# Designing a nanobody against PqqD

The target is coenzyme PQQ synthesis protein D (PqqD) from Clostridium collagenovorans.

Target sequence: MIQDVIWETKGLIKKIEVINMEIKLNKNIVYRYESKLFGGKTFIFNINDQKILLSDILAFDILRLIENEARSVEEIICTMNEKYKRDISDKIRVFISKMCSNQILIQN

Starting nanobody, numbered sequentially along its chain: QVQLVESGGGLVQPGGRLRLSCAASGFTSRIYIMQWYRQSPGTERELVAAILTSDGSTDYGDSVKGRFTISRDNAKTTVYLEMNSLKPEDTATYYCSAFTARADYWGRGTQVTVSS

Predicted complex (target, then binder):
């Protein structure tokens, strides 16, 4: 089974800047959720460099939230915490940091 | 112009072996996942096996785990399904599928019949 992408905060963006930063989906990113592959994964493709990342259903929900409109990190956190009915802020921050590192998400 | 061509199906006794092949040609986009699905009459298609082209990671349907092996020949863009310890319930049409960033592609299928 493909292991989940390692979620790690990498440090060019301070917490305060990340919270206030507007994030959008980079061009040439395609994503889809496949419920029947590898225990249910979101596949994220960067067609410029032909890399693929695998993540979970939270990734799909976040990417869908921002695919047509940039949003602040604060808005993403508030929306996802409400959707999931619990505080998953740290998981979202790690996800955003990782996606920015991989040029899947970019600052608006 | 895009083609997926399955071969290697046939009639086999329970406990037997078969190797299916799927040759991909005509693709202008990178193939990220090659897969085998199967379908018996009156049922939905079910995942049999999948392989990521990036690192060779594999996944299998629960009913075939330990008996079937997916593998890939990078030089020819060919994927294989080695089927061991075949059972009557493995009887189905087996379909090759290729997953690109833009679309899923399907072959026409090859019949496997396991008959006691």
């Amino acid at each position: 089974m493909i292991q989940d992408v390692i979620w790690e905060t990498k440090g060019l963006i301070k917490k305060i800047e990340v919270i206030n930063m507007e994030i959008k989906l980079n061009k040439n990113i395609v994503y889809r959720y496949e419920s029947k592959l590898f225990g249910g994964k979101t596949f994220i493709f960067n067609i410029n460099d032909q890399k693929i990342l695998l993540s979970d259903i939270l990734a799909f929900d976040i990417l869908r939230l921002i695919e047509n409109e940039a949003r602040s990190v604060e808005e993403i956190i508030c929306t996802m915490n409400e959707k999931y009915k619990r505080d998953i802020s740290d998981k979202i921050r790690v996800f955003i940091s990782k996606m920015c590192s991989n040029q899947i998400l970019i600052q608006n | 112009q895009v083609q997926l061509v399955e071969s290697g199906g046939g009639l086999v006794q329970p406990g037997g072996r078969l190797r299916l092949s799927c040759a991909a040609s005509g693709f202008t986009s990178r193939i990220y996942i090659m897969q085998w699905y199967r379908q018996s009459p009156g049922t939905e298609r079910e995942l049999v096996a999948a392989i990521l082209t990036s690192d060779g990671s594999t996944d299998y349907g629960d009913s075939v785990k330990g008996r079937f092996t997916i593998s890939r020949d990078n030089a020819k863009t060919t994927v294989y399904l080695e089927m061991n310890s075949l059972k009557p319930e493995d009887t189905a049409t087996y379909y090759c599928s290729a997953f690109t960033a833009r679309a899923d592609y399907w072959g026409r299928g090859t019949q496997v019949t396991v008959s006691s």

All structures and binding effects here are computed, so however believable they seem, they are predictions and not measurements.

## Design 1: A50D

What happens when A50D puts an acidic side chain in the binder's CDR2?

Prediction: The design underperforms the starting nanobody in silico by a wide margin. Ala50 only grazes target Leu37, and with aspartate the complex cannot be modelled reliably. A charge may be costly beside this hydrophobic loop, though added bulk could also be responsible. The starting nanobody remains the current lead.

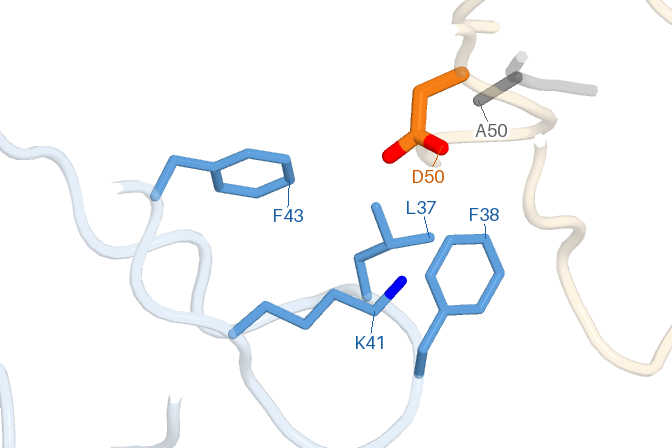
A50D beside target Leu37, Phe38, Lys41 and Phe43, with the old side chain in gray, the new one in orange and target residues in blue. Throughout, dashed lines are the polar contacts of just the one model drawn; only those that persist from model to model count as bonds in the text.

## Design 2: F99Y

How does the binder respond when F99Y adds a hydroxyl to a CDR3 ring?

Prediction: It matches the current lead in silico. Phe99 lies against target Arg32, whereas tyrosine lies against target Glu34, and the backbone of binder Thr100 gains a hydrogen bond to Arg32. This looks like an even trade, and the change is not kept.

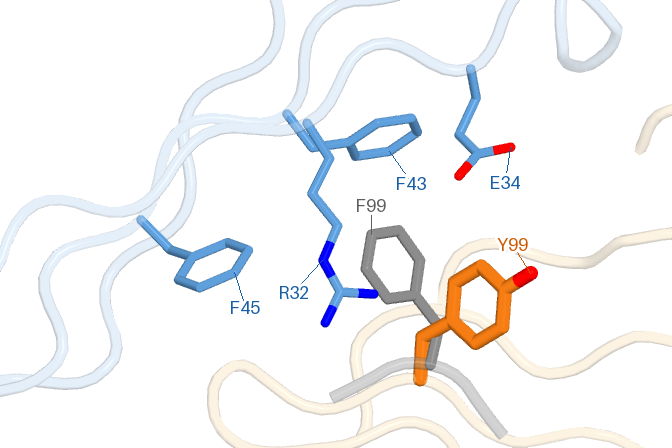
F99Y with target Arg32, Glu34, Phe43 and Phe45.

## Design 3: S57I, D59E and F99Y

What comes of combining F99Y with two CDR2 changes, S57I and D59E?

Prediction: The combination runs level with the current lead in silico. Ile57 rests on target Phe38, which serine only brushes. Glu59 keeps aspartate's contact and backbone hydrogen bond with Phe38 and also reaches target Leu37, while Tyr99 again trades target Arg32 for Glu34. The extra contacts bring no net benefit, and none of the changes is kept.

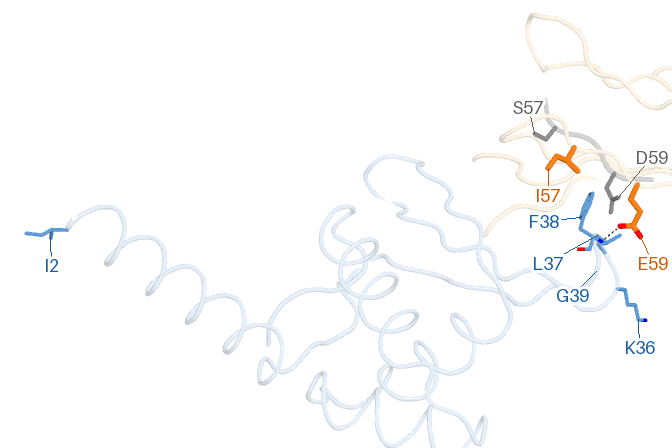
D59E and S57I near target Lys36, Leu37, Phe38 and Gly39.

## Design 4: Y32W, D59L and D104W

How do Y32W, D59L and D104W, one in each CDR, work together?

Prediction: They underperform the current lead heavily in silico and are dropped. In the lead, binder Tyr32 sits against target Phe45 and Ile52, Asp59 hydrogen-bonds to the backbone of target Phe38, and Asp104 forms a salt bridge with target Arg32. Leucine and tryptophan cannot stand in for the two carboxylates, but no trustworthy binding mode emerges, and no single change can be blamed.

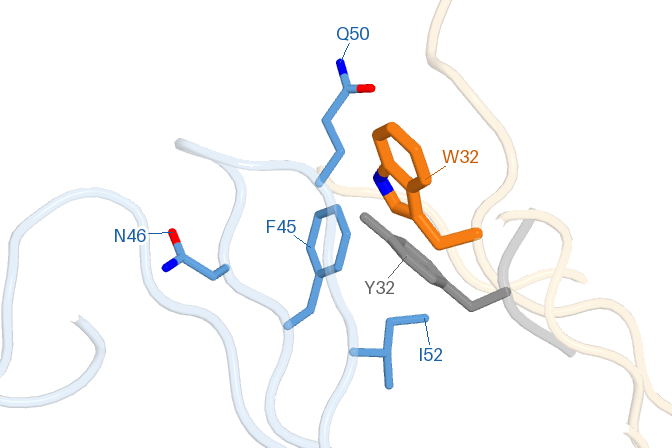
Y32W among target Phe45, Asn46, Gln50 and Ile52.

## Design 5: Y32N, A50M and D55L

What follows from Y32N in CDR1 together with A50M and D55L in CDR2?

Prediction: In silico, the design underperforms the current lead severely and is set aside. Asparagine removes the ring that meets target Phe45 and Ile52, methionine adds bulk near target Leu37, and leucine replaces an aspartate with no consistent target partner. Lost packing or crowding could be at fault, but the modelled complex is too uncertain to say.

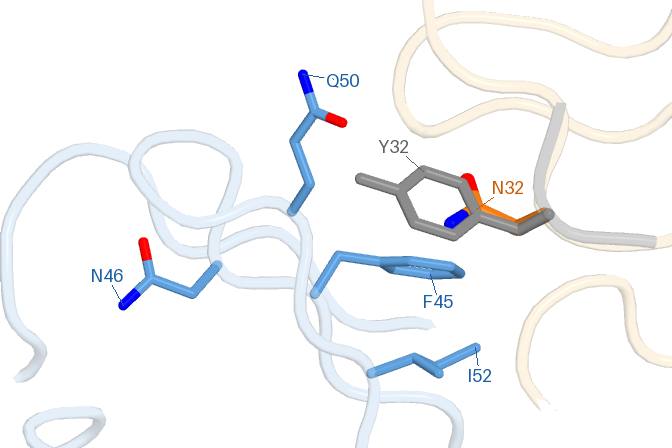
Y32N, laid onto the earlier design's pose, with target Phe45, Asn46, Gln50 and Ile52.

## Design 6: F99S

What does shrinking a CDR3 side chain with F99S do?

Prediction: The design holds even with the current lead in silico. Serine keeps only a faint touch on target Arg32, and CDR1 rearranges its contacts. Binder Tyr32 loses target Ile52 but hydrogen-bonds to Glu34, binder Ile33 switches from target Phe43 to Leu37, and binder Arg30 picks up target Ile52. The ring at 99 appears dispensable, but serine is not adopted.

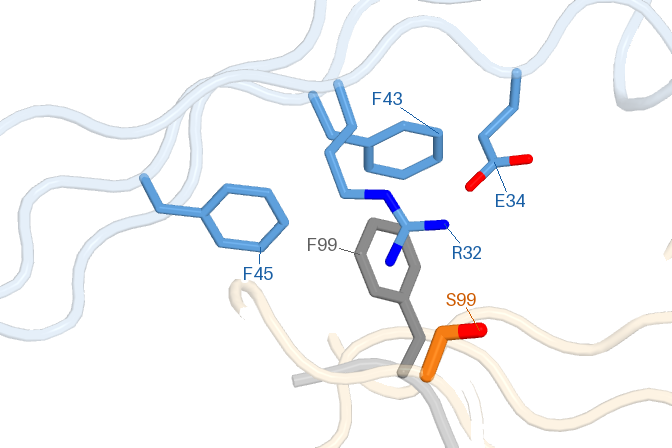
F99S with target Arg32, Glu34, Phe43 and Phe45.

## Design 7: Y32D

How does the binder fare with Y32D in CDR1?

Prediction: It underperforms the current lead in silico, and the change is dropped. Tyrosine covers target Phe45 and Ile52, while the aspartate version finds no dependable placement. A short, charged side chain is probably a poor partner for these nonpolar residues. Size and shape may matter too, since the designs containing tryptophan or asparagine here also lose ground, albeit with other changes.

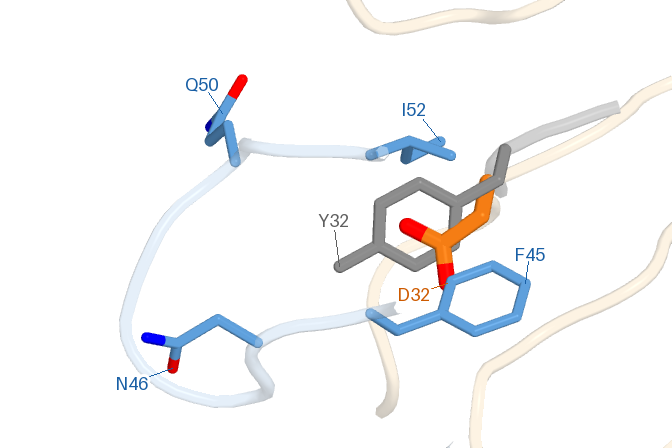
Y32D among target Phe45, Asn46, Gln50 and Ile52.

## Design 8: Q35I

What is the effect of Q35I, a hydrophobic substitution at the end of CDR1?

Prediction: The result is a tie with the current lead in silico. Glutamine and isoleucine both make only glancing contact with target Leu37, which suggests that the position contributes little either way. Binder Gln35 stays.

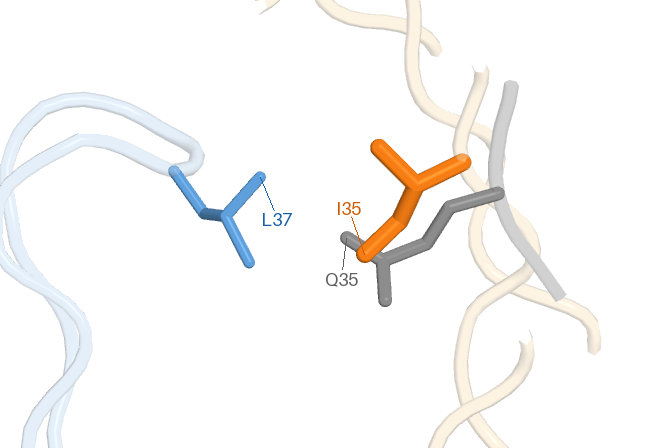
Q35I next to target Leu37.

## Design 9: S54N

What happens when S54N introduces an amide into CDR2?

Prediction: In silico, the design performs on a par with the current lead. Asparagine settles against target Ile52, which serine only skims, and binder Gln35 gains contact with target Leu37. This added packing is apparently too little to matter, and the change is not kept.

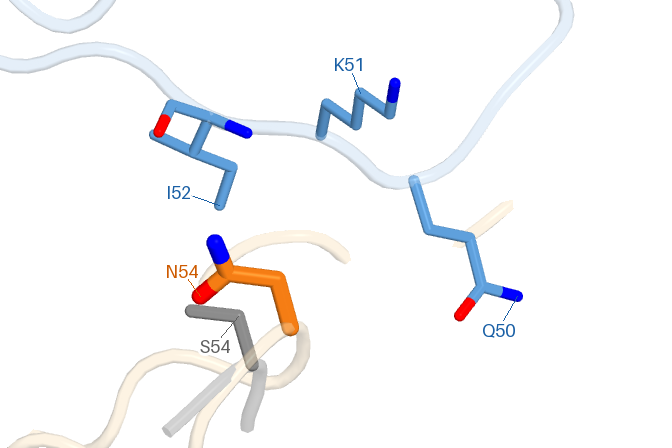
S54N beside target Gln50, Lys51 and Ile52.

## Design 10: R30G

How does removing a CDR1 side chain with R30G affect the design?

Prediction: It keeps pace with the current lead in silico. Binder Arg30 lies along target Gln50 and hydrogen-bonds to its backbone, whereas glycine hardly reaches it. That bond seems to be worth little, perhaps because water can satisfy the same groups. The current lead is unchanged.

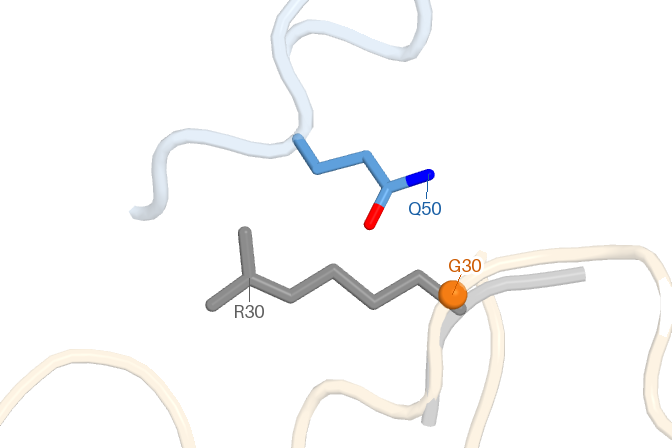
R30G next to target Gln50.

## Design 11: F99M

What does F99M, exchanging a CDR3 ring for a flexible chain, bring?

Prediction: The design outperforms the current lead in silico and takes its place. Methionine retains phenylalanine's contact with target Arg32 and adds one with target Phe45. Since tyrosine and serine are both neutral here, the benefit probably comes from a nonpolar chain that can bend toward the aromatic surface, more than from size.

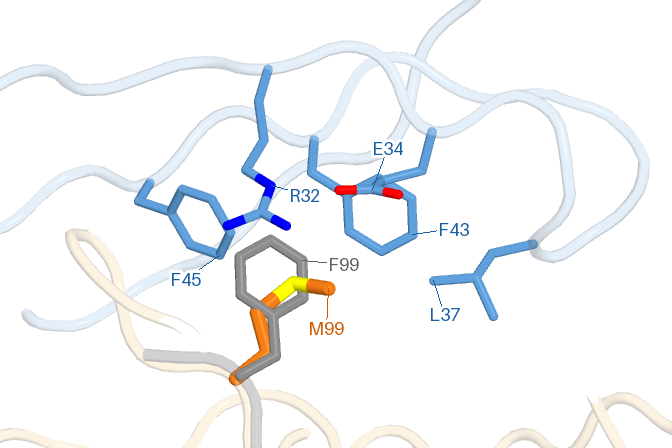
F99M with target Arg32, Glu34, Leu37, Phe43 and Phe45.

## Design 12: S57L

With Met99 in place, what does S57L in CDR2 do?

Prediction: It neither outperforms nor underperforms the current lead in silico. Leucine leans on target Phe38, where serine makes scant contact. Binder Leu52 and Asp59 already engage that residue in the starting design, so further cover may be redundant. Ser57 stays.

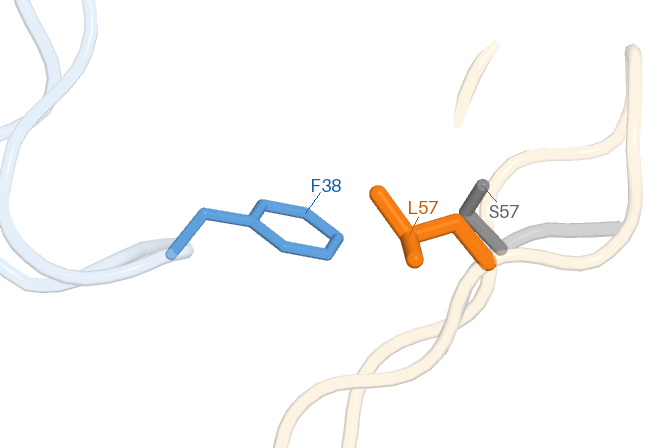
S57L next to target Phe38.

## Design 13: I33Y

How does the interface respond to an aromatic ring in CDR1, through I33Y?

Prediction: By a large margin, the design underperforms the current lead in silico. Tyrosine keeps isoleucine's contact with target Phe43, adds target Leu37 and Glu34, and hydrogen-bonds to the latter. However, binder Met99 loses target Arg32 and Phe45, and binder Leu52 trades target Leu54 for Phe43. The bulky ring seems to make its contacts at its neighbors' expense, and Ile33 is retained.

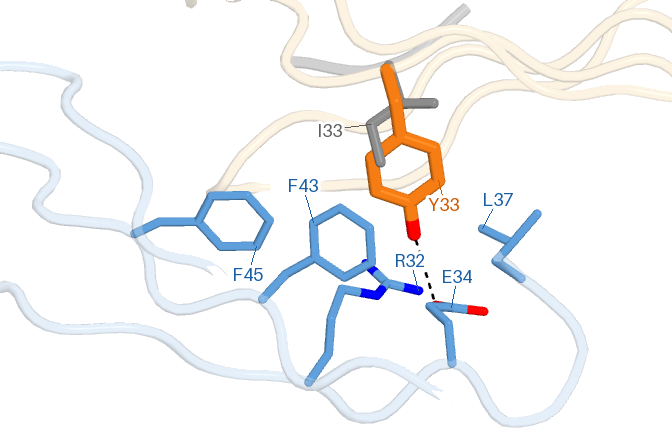
I33Y among target Arg32, Glu34, Leu37, Phe43 and Phe45.

## Design 14: S54Q

What happens when S54Q places glutamine in CDR2?

Prediction: This change outperforms the current lead in silico and is carried forward with Met99. Where serine just brushes target Ile52, glutamine lies against Lys51 and Ile52 and hydrogen-bonds to the Ile52 backbone. Binder Met99 also gains target Phe43. Glutamine is one methylene longer than the neutral asparagine of design 9, which plausibly lets its amide reach the target strand's backbone.

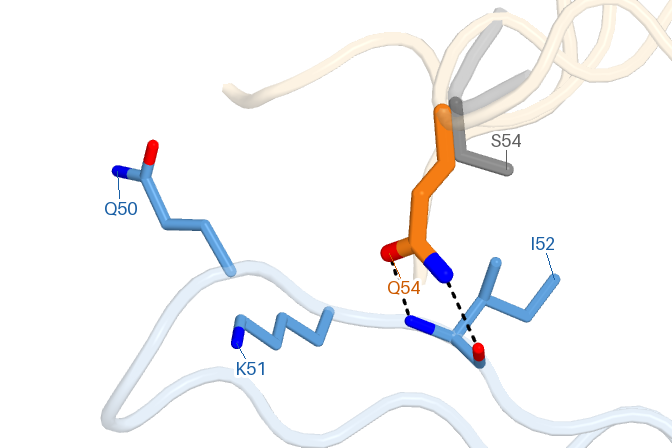
S54Q beside target Gln50, Lys51 and Ile52.

## Design 15: D59E

What does D59E do on its own, lengthening an acidic side chain in CDR2?

Prediction: It underperforms the current lead in silico, so Asp59 stays. Glutamate preserves the packing and backbone hydrogen bond with target Phe38 and even adds a bond to the backbone of target Gly39. These contacts do not explain the loss. The same change is part of the neutral design 3, so its effect may depend on context.

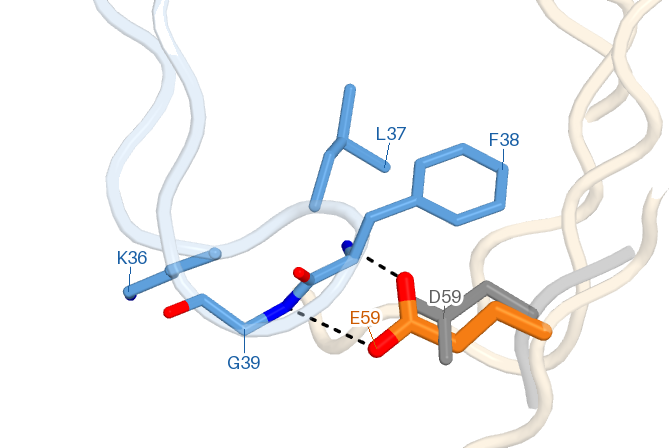
D59E near target Lys36, Leu37, Phe38 and Gly39.

## Design 16: S57L

How does S57L behave now that the binder also carries Gln54?

Prediction: Once more it draws level with the current lead in silico and is not kept. Leucine again turns serine's light touch on target Phe38 into real packing. Neither leucine here nor the isoleucine in design 3 comes with a net gain.

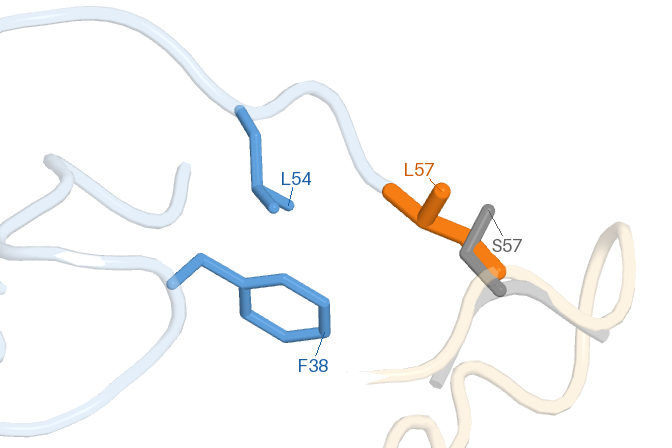
S57L with target Phe38 and Leu54.

## Design 17: R30H, I33L and T100A

What results from R30H and I33L in CDR1 together with T100A in CDR3?

Prediction: The trio outperforms the current lead in silico and replaces it. His30 stays against target Gln50 without arginine's hydrogen bond. Leu33 meets target Leu37 and Phe38 instead of Phe43, and Ala100, like threonine, only grazes target Phe45. Binder Leu52 also gains target Ile52, and binder Arg102 gains target Val30. Better hydrophobic fit may be the reason, but no one change can be credited.

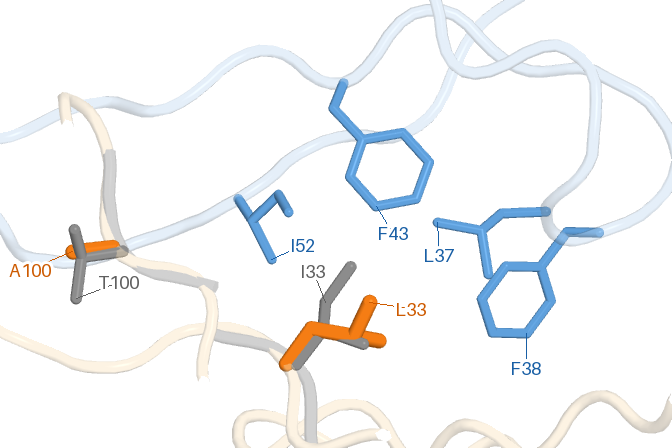
I33L and T100A, shown with target Leu37, Phe38, Phe43 and Ile52.

## What this target wants from a binder

Design 17 is the best overall. It carries R30H, I33L, S54Q, F99M and T100A, has a confidently modelled interface, and greatly outperforms the starting nanobody in silico.

Final sequence: QVQLVESGGGLVQPGGRLRLSCAASGFTSHIYLMQWYRQSPGTERELVAAILTQDGSTDYGDSVKGRFTISRDNAKTTVYLEMNSLKPEDTATYYCSAMAARADYWGRGTQVTVSS

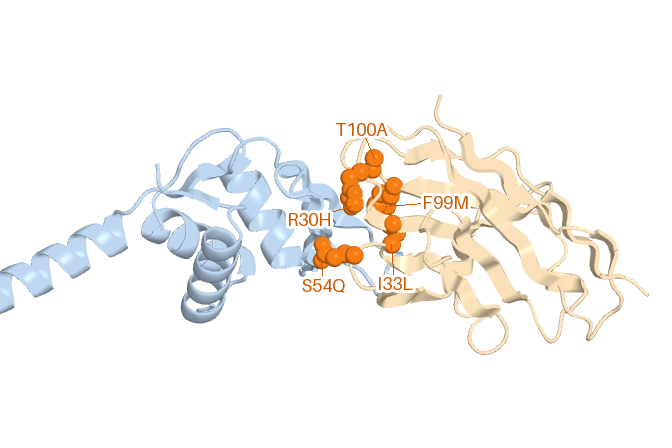
The whole final complex, with the target in pale blue, the binder in pale orange and side chains that differ from the start as orange spheres.

The predictions favor nonpolar side chains fitted to two hydrophobic areas. On the target's strands, binder Tyr32 covers Phe45 and Ile52, a flexible Met99 spans Arg32, Glu34, Phe43 and Phe45, and Ala101 meets Val30, Phe45 and Ile47. Around the target's Leu37 and Phe38 loop, binder Leu33, framework Leu47 and Leu52 supply aliphatic packing.

For polar contacts, the predictions favor a glutamine at binder position 54, long enough to reach the backbone of target Ile52, and aspartate at 59 for the backbone of target Phe38. Binder Asp104 keeps its salt bridge with target Arg32, although its worth is never tested alone.

The predictions argue against aspartate at binder positions 32 or 50, tyrosine at 33 and, in the later background, glutamate at 59. Positions 30, 35 and 57 tolerate the single changes tried without gaining from them. An added contact is therefore no promise of stronger predicted binding, particularly when it displaces those around it.